# Mutating a helical minibinder against an OmpR family regulator

The target, a DNA-binding response regulator of the OmpR family from Aurantimonadaceae (possibly one domain of it): MVNGKGLAGKKVLVVEDEFLVALDLETELEEYGADVTCVSTLSQAKGIAERGGFDAAVLDLNLHGEPSYPVADLLRDRSVPFLFHTGQGEKSDLMRRYPGVVVCNKPCDGQRLAANLRDVIERN

The starting binder, 66 residues long: MDRFFRRANERYGMSPDEFAEAALEQLDEWERAGFDSEEFRRLKRKVYRLIYRFLERKRAAEAAAQ

Modelled complex:
């Protein structure tokens, strides 16, 4: 299948506070077969990440003025791969804090995002 | 039925009109900030197509109600 269901059977957590970006990410990833859970606050993201069951996550860096590091740290501690989906990025700081982390600029092409998610899942 | 409008209402409490207005405003803000990538233009086309279909349905419903 040309477009394939490259994320078929994968549960993906999306943490994004901007409604248009969140809706676009969710619909794009679903086209690749992902089961997407979308949350918009640091508190929601921490709570749902603690319950587990995710194969990967897409994280916005800035959630209503707060960095998403607590969620990223929680996912890292649980060996859940993730990538950052951020605006004009502080990529050097992110890569220093999370060596090897993938950083995608907003808005990101859905195909590229899905491929990056597949890659981080497979590396894990 | 469009998943964007349904989810906008369920998750953010937005009517279709509120979603259309907010989405256009966000795209305009990004454009003013200098965003001009292929990815941005793709999102813009998706949003405009979505809004155009909504307006067509709205006009058809108004005509049928006369």

The target site centers on a helix with a hydrophobic patch (Phe19, Leu20, Val21, Leu23) and an acidic stretch (Asp24, Glu26, Glu28, Glu30, Glu31) around Thr27. Nearby lie Cys38 in a strand and Glu18, Lys106, Pro107 and Asp109 in loops.

Nothing here is measured: the structures are computed, and each outcome is a model's rating of the predicted interface. Every round mutates the binder and compares it with the current lead, initially the starting design.

## Round 1: leucine in place of Phe4, valine in place of Ala22

How does this exchange of hydrophobic residues fare?

Prediction: It ranks far worse. Phe4, in the binder's first helix, normally covers target Leu23, Asp24 and Thr27, while Ala22, in the second, meets target Phe19. The variant has no reliable pose, so neither mutation can be singled out.

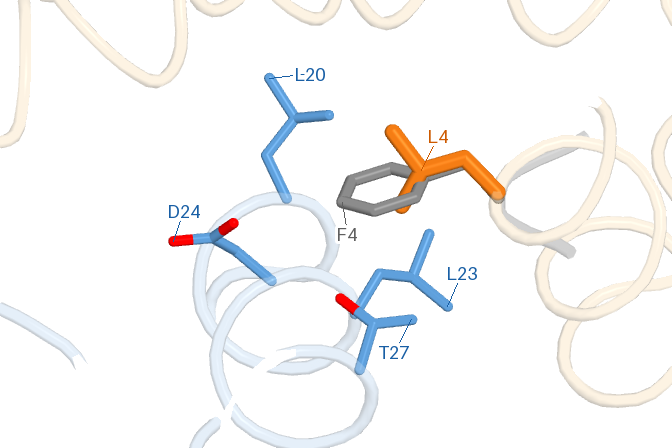
Leucine in place of Phe4 near target Leu23, Asp24 and Thr27, with old side chains gray, new ones orange and target residues blue. Only one of the repeated predictions is pictured each time, with dashes for its possible hydrogen bonds; only those that persist from model to model count as bonds in the text.

## Round 2: glutamate in place of Arg11, arginine in place of Phe19

What follows from these charge changes?

Prediction: The modelled interface deteriorates sharply, and its pose becomes uncertain. Arg11, in the first helix, pairs with target Glu26, which glutamate would probably repel. The binder's Phe19, in the second, rests on target Phe19, Leu20 and Leu23, an unlikely home for a charge.

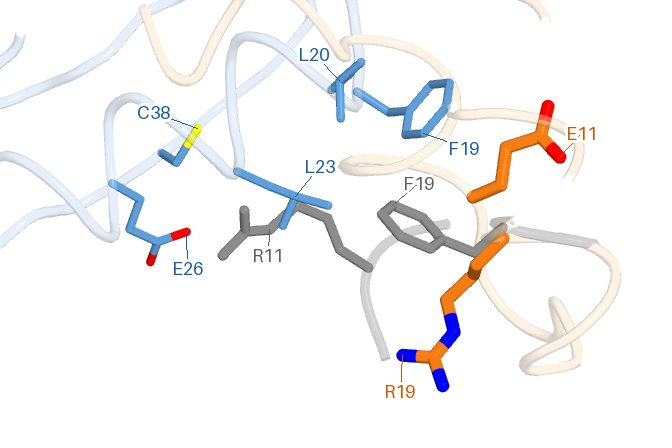
Arginine at 19 and glutamate at 11, laid onto the earlier pose, near target Phe19, Leu20, Leu23 and Glu26.

## Round 3: phenylalanine in place of Ala23, asparagine in place of Leu43

What do an added ring and an amide do?

Prediction: Predicted binding is much weaker, with no dependable pose. Ala23 sits against target Phe19 and Leu20, where a ring may not fit. Asparagine also removes the hydrophobic side chain that the third helix lays against target Asp24.

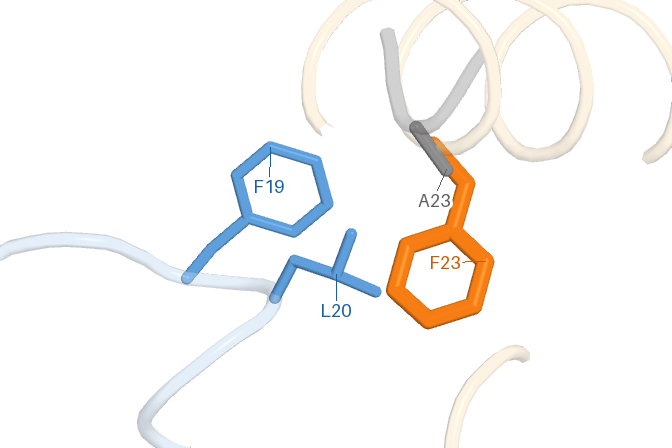
Phenylalanine in place of Ala23, laid onto the earlier pose, near target Phe19 and Leu20.

## Round 4: glutamate in place of Arg7, aspartate in place of Glu39

How does a more acidic binder compare?

Prediction: It is inferior by the score and cannot be placed with confidence. The first helix's Arg7 forms salt bridges with target Glu26 and Glu30, so reversing its charge plausibly costs more than shortening Glu39, which touches target Asp109.

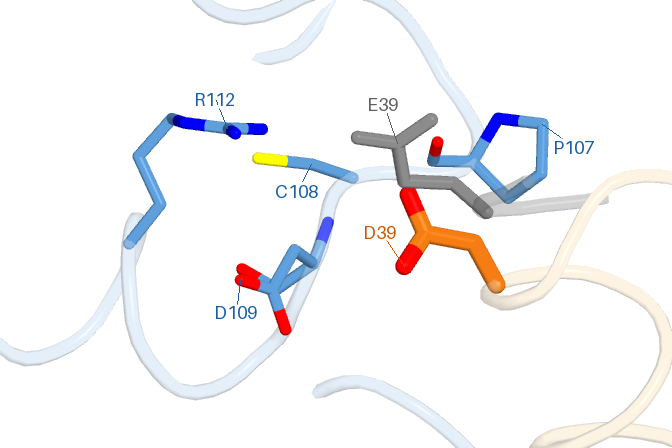
Aspartate in place of Glu39 near target Pro107 and Asp109.

## Round 5: isoleucine in place of Leu27, lysine in place of Phe35, tryptophan in place of Phe40

What is the combined effect?

Prediction: The modelled interface improves, and all three mutations enter the current lead. In the third helix, Phe40 only grazes target Pro107, whereas tryptophan spreads over target Val21, Lys106 and Pro107. Ile27 loosens its hold on target Leu20, and the loop's Lys35 just brushes target Glu18.

Elsewhere, binder Gln26 gains contact with target Leu20, and binder Trp30 hydrogen-bonds to target Glu18, while binder Ala23 and Glu39 each lose a contact. The larger ring is a plausible contributor, though it is not tested alone.

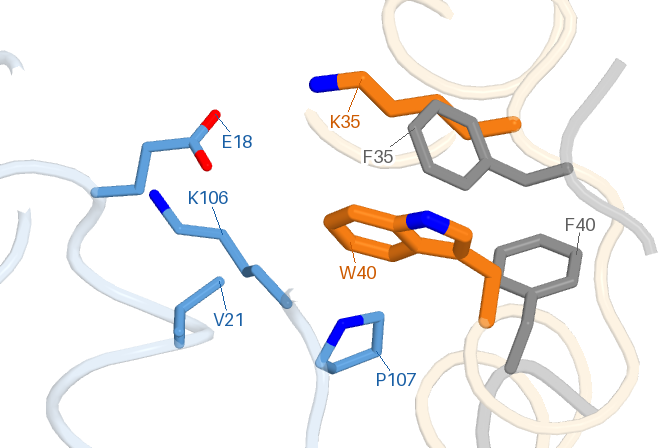
Tryptophan at 40 and lysine at 35 near target Glu18, Val21, Lys106 and Pro107.

## Round 6: valine in place of Phe4, glutamate in place of Arg11, leucine in place of Ala22

Where does this combination rank?

Prediction: It ranks far worse. Glu11 puts a like charge beside target Glu26 where there was a salt bridge, and Val4 no longer reaches target Asp24. Leu22 keeps alanine's contact with target Phe19, but the binder's Phe19 loses target Leu23. Repulsion and thinner packing probably both count.

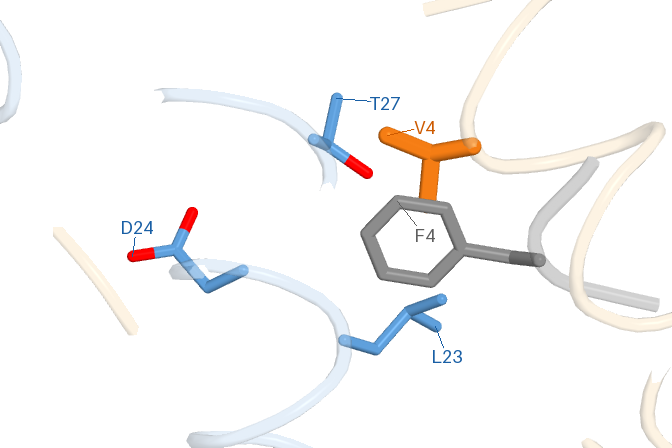
Valine in place of Phe4 near target Leu23, Asp24 and Thr27.

## Round 7: phenylalanine in place of Arg11, valine in place of Leu43

What happens with these nonpolar replacements?

Prediction: Predicted binding is weaker. Phe11 still touches target Cys38 but cannot pair with target Glu26. That loss may outweigh several gains, including contact between Val43 and target Pro107 and a salt bridge from binder Arg42 to target Asp24.

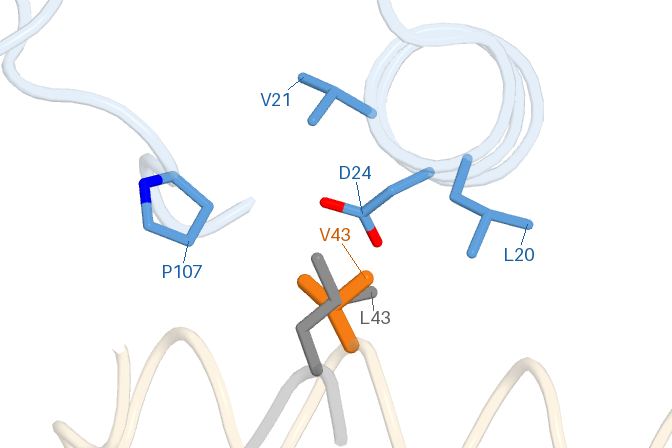
Valine in place of Leu43 near target Asp24 and Pro107.

## Round 8: glutamine in place of Arg3, leucine in place of Phe4, histidine in place of Tyr12

How does the first helix take these mutations?

Prediction: The modelled interface deteriorates. Gln3 gives up the salt bridge to target Glu30, and Leu4 falls short of target Asp24. His12 stays on target Phe19 as tyrosine does, while the binder's Phe19 again loses target Leu23. Any of these losses could matter.

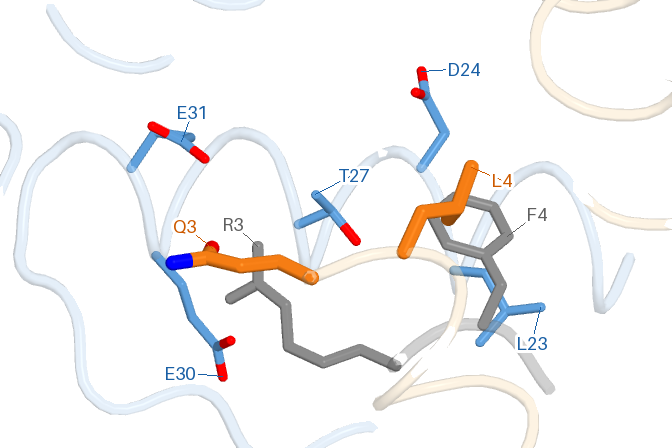
Leucine at 4 and glutamine at 3 near target Leu23, Asp24, Thr27 and Glu30.

## Round 9: tryptophan in place of Tyr12, glycine in place of Arg42

What comes of enlarging one residue and shrinking another?

Prediction: The ranking is essentially unchanged, and neither mutation is kept. Trp12 adds target Leu23 to tyrosine's contact with target Phe19, but binder Arg11 leaves target Cys38. Position 42 has no lasting target contact either way.

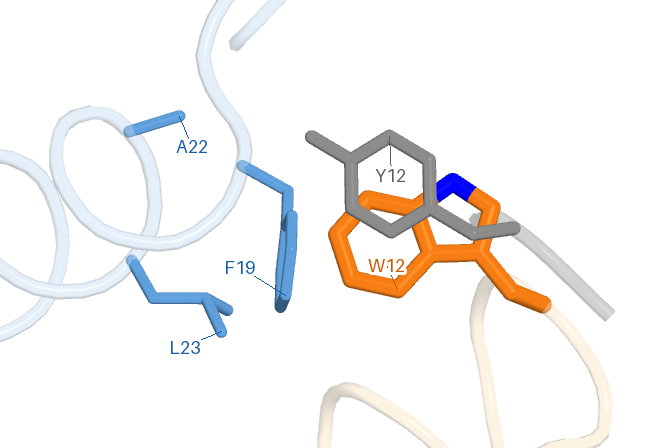
Tryptophan in place of Tyr12 near target Phe19 and Leu23.

## Round 10: isoleucine in place of Gln26, tyrosine in place of Leu43

How does this pair compare with the current lead?

Prediction: It is greatly inferior by the score, despite new contacts. Ile26 touches target Phe19 as well as Leu20, and Tyr43 hydrogen-bonds to target Asp24 and reaches target Pro107. Binder Trp40 loses target Val21, perhaps through crowding, but the contacts hardly explain so large a drop.

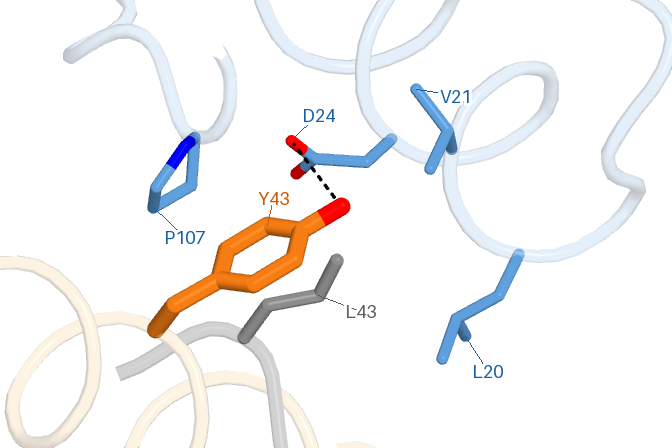
Tyrosine in place of Leu43 near target Val21, Asp24 and Pro107.

## Round 11: serine in place of Asp2, valine in place of Ala20

What do mutations outside the contact surface do?

Prediction: The design ranks better, and both are carried forward. Neither position touches the target steadily, before or after, so contacts offer no explanation. Removing a negative charge might suit this acidic site.

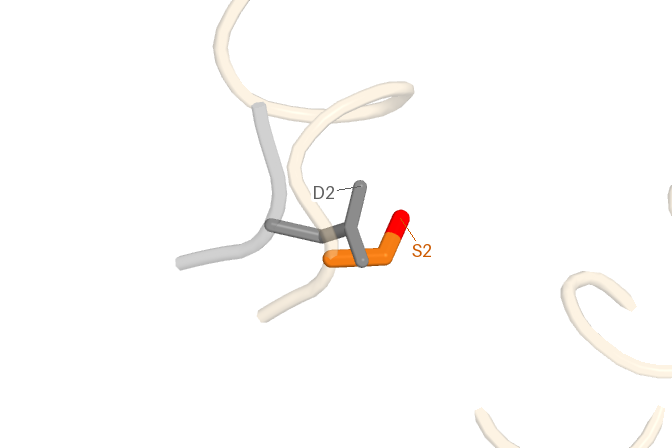
Serine in place of Asp2, with no target residue close enough to draw.

## Round 12: histidine in place of Arg7, methionine in place of Ala8

How do these neighboring mutations fare?

Prediction: Predicted binding is weaker. Mostly uncharged histidine offers target Glu26 a hydrogen bond where arginine forms salt bridges to both Glu26 and Glu30. Met8 reaches target Phe19, whereas alanine only skims target Leu23, but this apparently does not compensate.

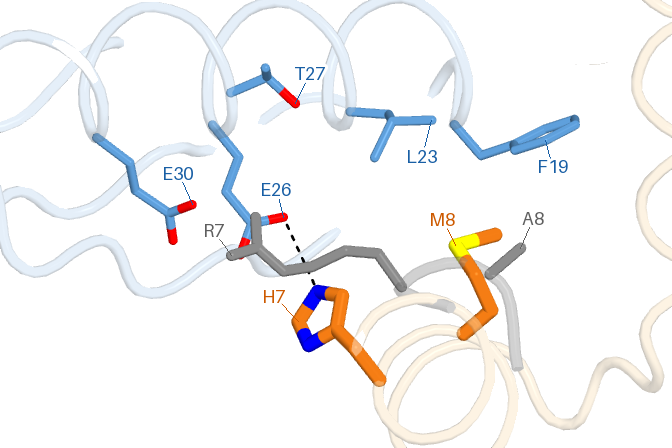
Histidine at 7 and methionine at 8 near target Phe19, Leu23, Glu26 and Glu30.

## Round 13: arginine in place of Ala8, proline in place of Gln26

What is the effect on the complex?

Prediction: It ranks far worse, with no trustworthy pose. In the current lead, Gln26 lies against target Glu18, Phe19 and Leu20 and hydrogen-bonds to the Leu20 backbone. Proline cannot donate that bond and may kink the second helix, while Arg8 brings charge near the hydrophobic patch.

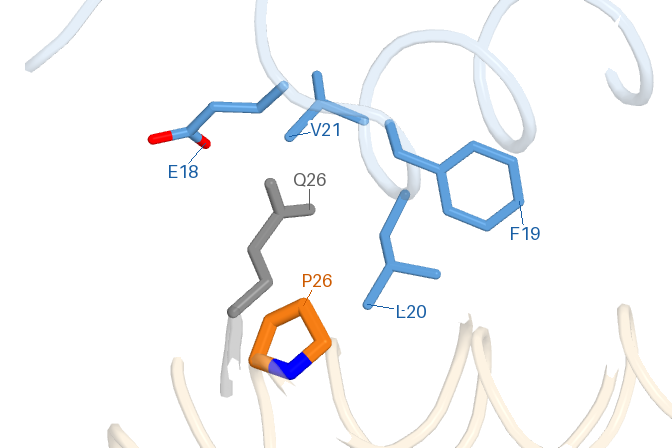
Proline in place of Gln26 near target Glu18, Phe19 and Leu20.

## Round 14: tryptophan in place of Met14, tyrosine in place of Trp40

Where do these aromatic replacements leave the design?

Prediction: The modelled interface holds about level, and the current lead stays. Trp14, in a loop, meets target Phe19 as methionine does. Tyr40 trades packing against target Val21, Lys106 and Pro107 for a hydrogen bond to target Glu18. Binder Leu43 picks up target Val21, possibly helping to offset the loss.

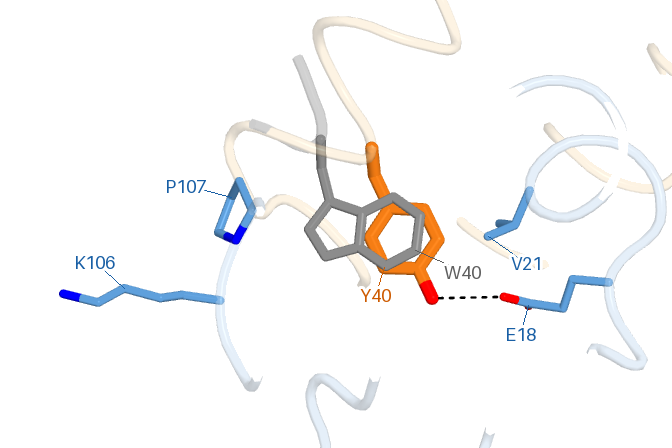
Tyrosine in place of Trp40 near target Glu18, Val21, Lys106 and Pro107.

## Round 15: lysine in place of Arg7, aspartate in place of Glu31

What happens when both charges are preserved?

Prediction: The variant is superior by the score and becomes the current lead. Lys7 keeps the salt bridges to target Glu26 and Glu30 and adds contact with target Thr27. Position 31, in the second helix, stays clear of the target. The credit cannot be divided between them.

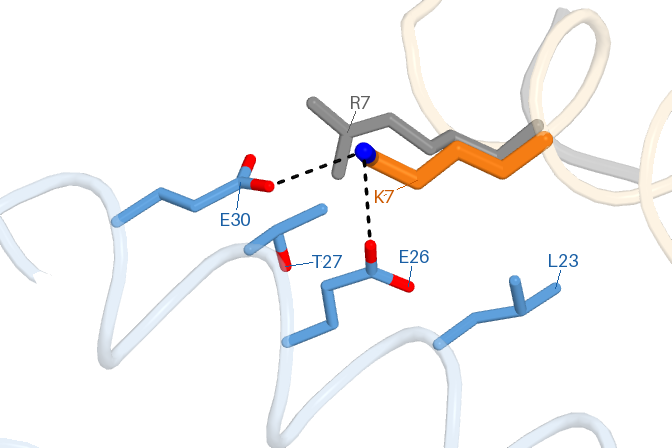
Lysine in place of Arg7 near target Glu26, Thr27 and Glu30.

## Round 16: arginine in place of Lys7, proline in place of Glu38

How does arginine's return compare, alongside a proline?

Prediction: It ranks about the same and is not adopted. Arg7 retains both salt bridges but not the contact with target Thr27, and position 38 makes no steady contact. Positive charge at 7 seems to matter more than which residue supplies it.

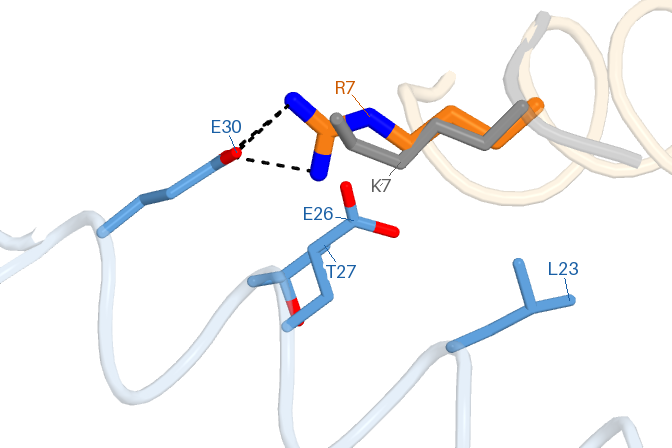
Arginine in place of Lys7 near target Glu26, Thr27 and Glu30.

## Round 17: isoleucine in place of Arg3, tryptophan in place of Gln26, methionine in place of Val47

What does a more hydrophobic face do?

Prediction: The modelled interface deteriorates greatly. Ile3 loses arginine's salt bridge to target Glu30 and hydrogen bond to the target Thr27 backbone. Trp26 loses target Leu20, backbone bond included, and binder Trp30 lets go of target Glu18 and Val21. Met47, like valine, touches target Leu20. The lost polar bonds are likely contributors.

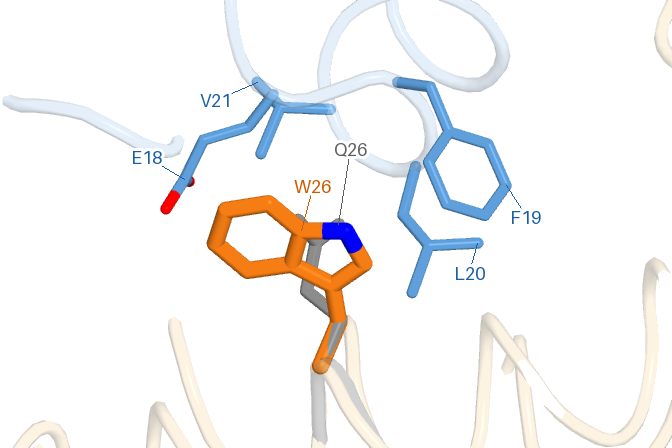
Tryptophan in place of Gln26 near target Glu18, Phe19, Leu20 and Val21.

## Round 18: lysine in place of Arg11, asparagine in place of Val47

How does this pair fare?

Prediction: Predicted binding is weaker. Lys11 preserves the salt bridge to target Glu26 but misses target Cys38, and binder Lys7 slips off target Thr27. Asn47 sets a polar amide against target Leu20, probably a poorer match than valine.

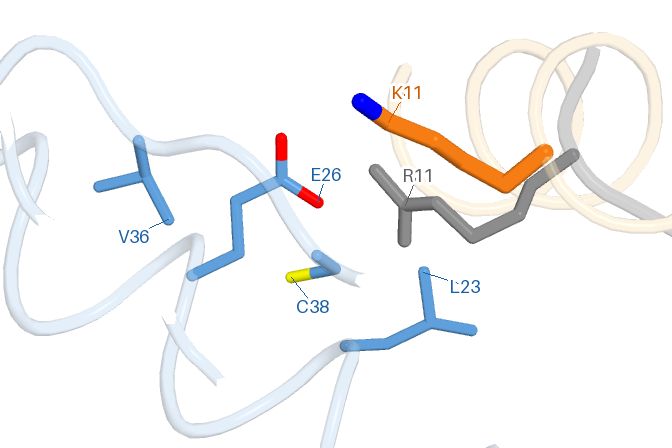
Lysine in place of Arg11 near target Glu26 and Cys38.

## The final design

The best design comes from round 15. It ranks far better than the start and has a confidently predicted interface, carrying Ser2, Lys7, Val20, Ile27, Asp31, Lys35 and Trp40.

Its sequence: MSRFFRKANERYGMSPDEFVEAALEQIDEWDRAGKDSEEWRRLKRKVYRLIYRFLERKRAAEAAAQ

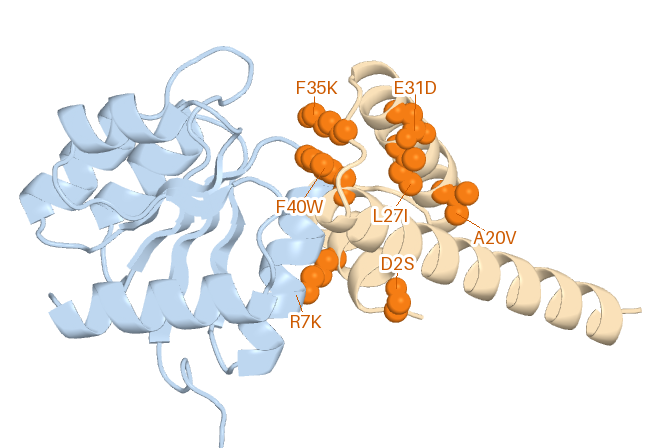
The final complex, with the target pale blue, the binder pale orange and side chains that differ from the start as orange spheres.

## What this target wants

The predictions favor positive charges along the target's acidic stretch: binder Arg3 facing Glu30, lysine or arginine at 7 bridging Glu26 and Glu30, and Arg11 facing Glu26. Binder Lys46, never mutated, pairs with target Asp24 and Glu28.

Over the hydrophobic patch, they favor aromatic residues at binder positions 4, 12, 19 and 30, small alanines at 22 and 23, and nonpolar side chains at 14, 43 and 47. Binder Gln26 supplies a hydrogen bond to the target Leu20 backbone, and every variant replacing it ranks far worse. Binder Trp40 extends the interface to the target's Lys106–Pro107 loop, though a variant with tyrosine there ranks similarly.

The predictions discourage acidic or neutral residues at binder positions 3, 7 and 11, smaller side chains at 4, charge against the hydrophobic patch, and replacing Leu43. Because the mutations always come in groups, these preferences remain inferences about single positions.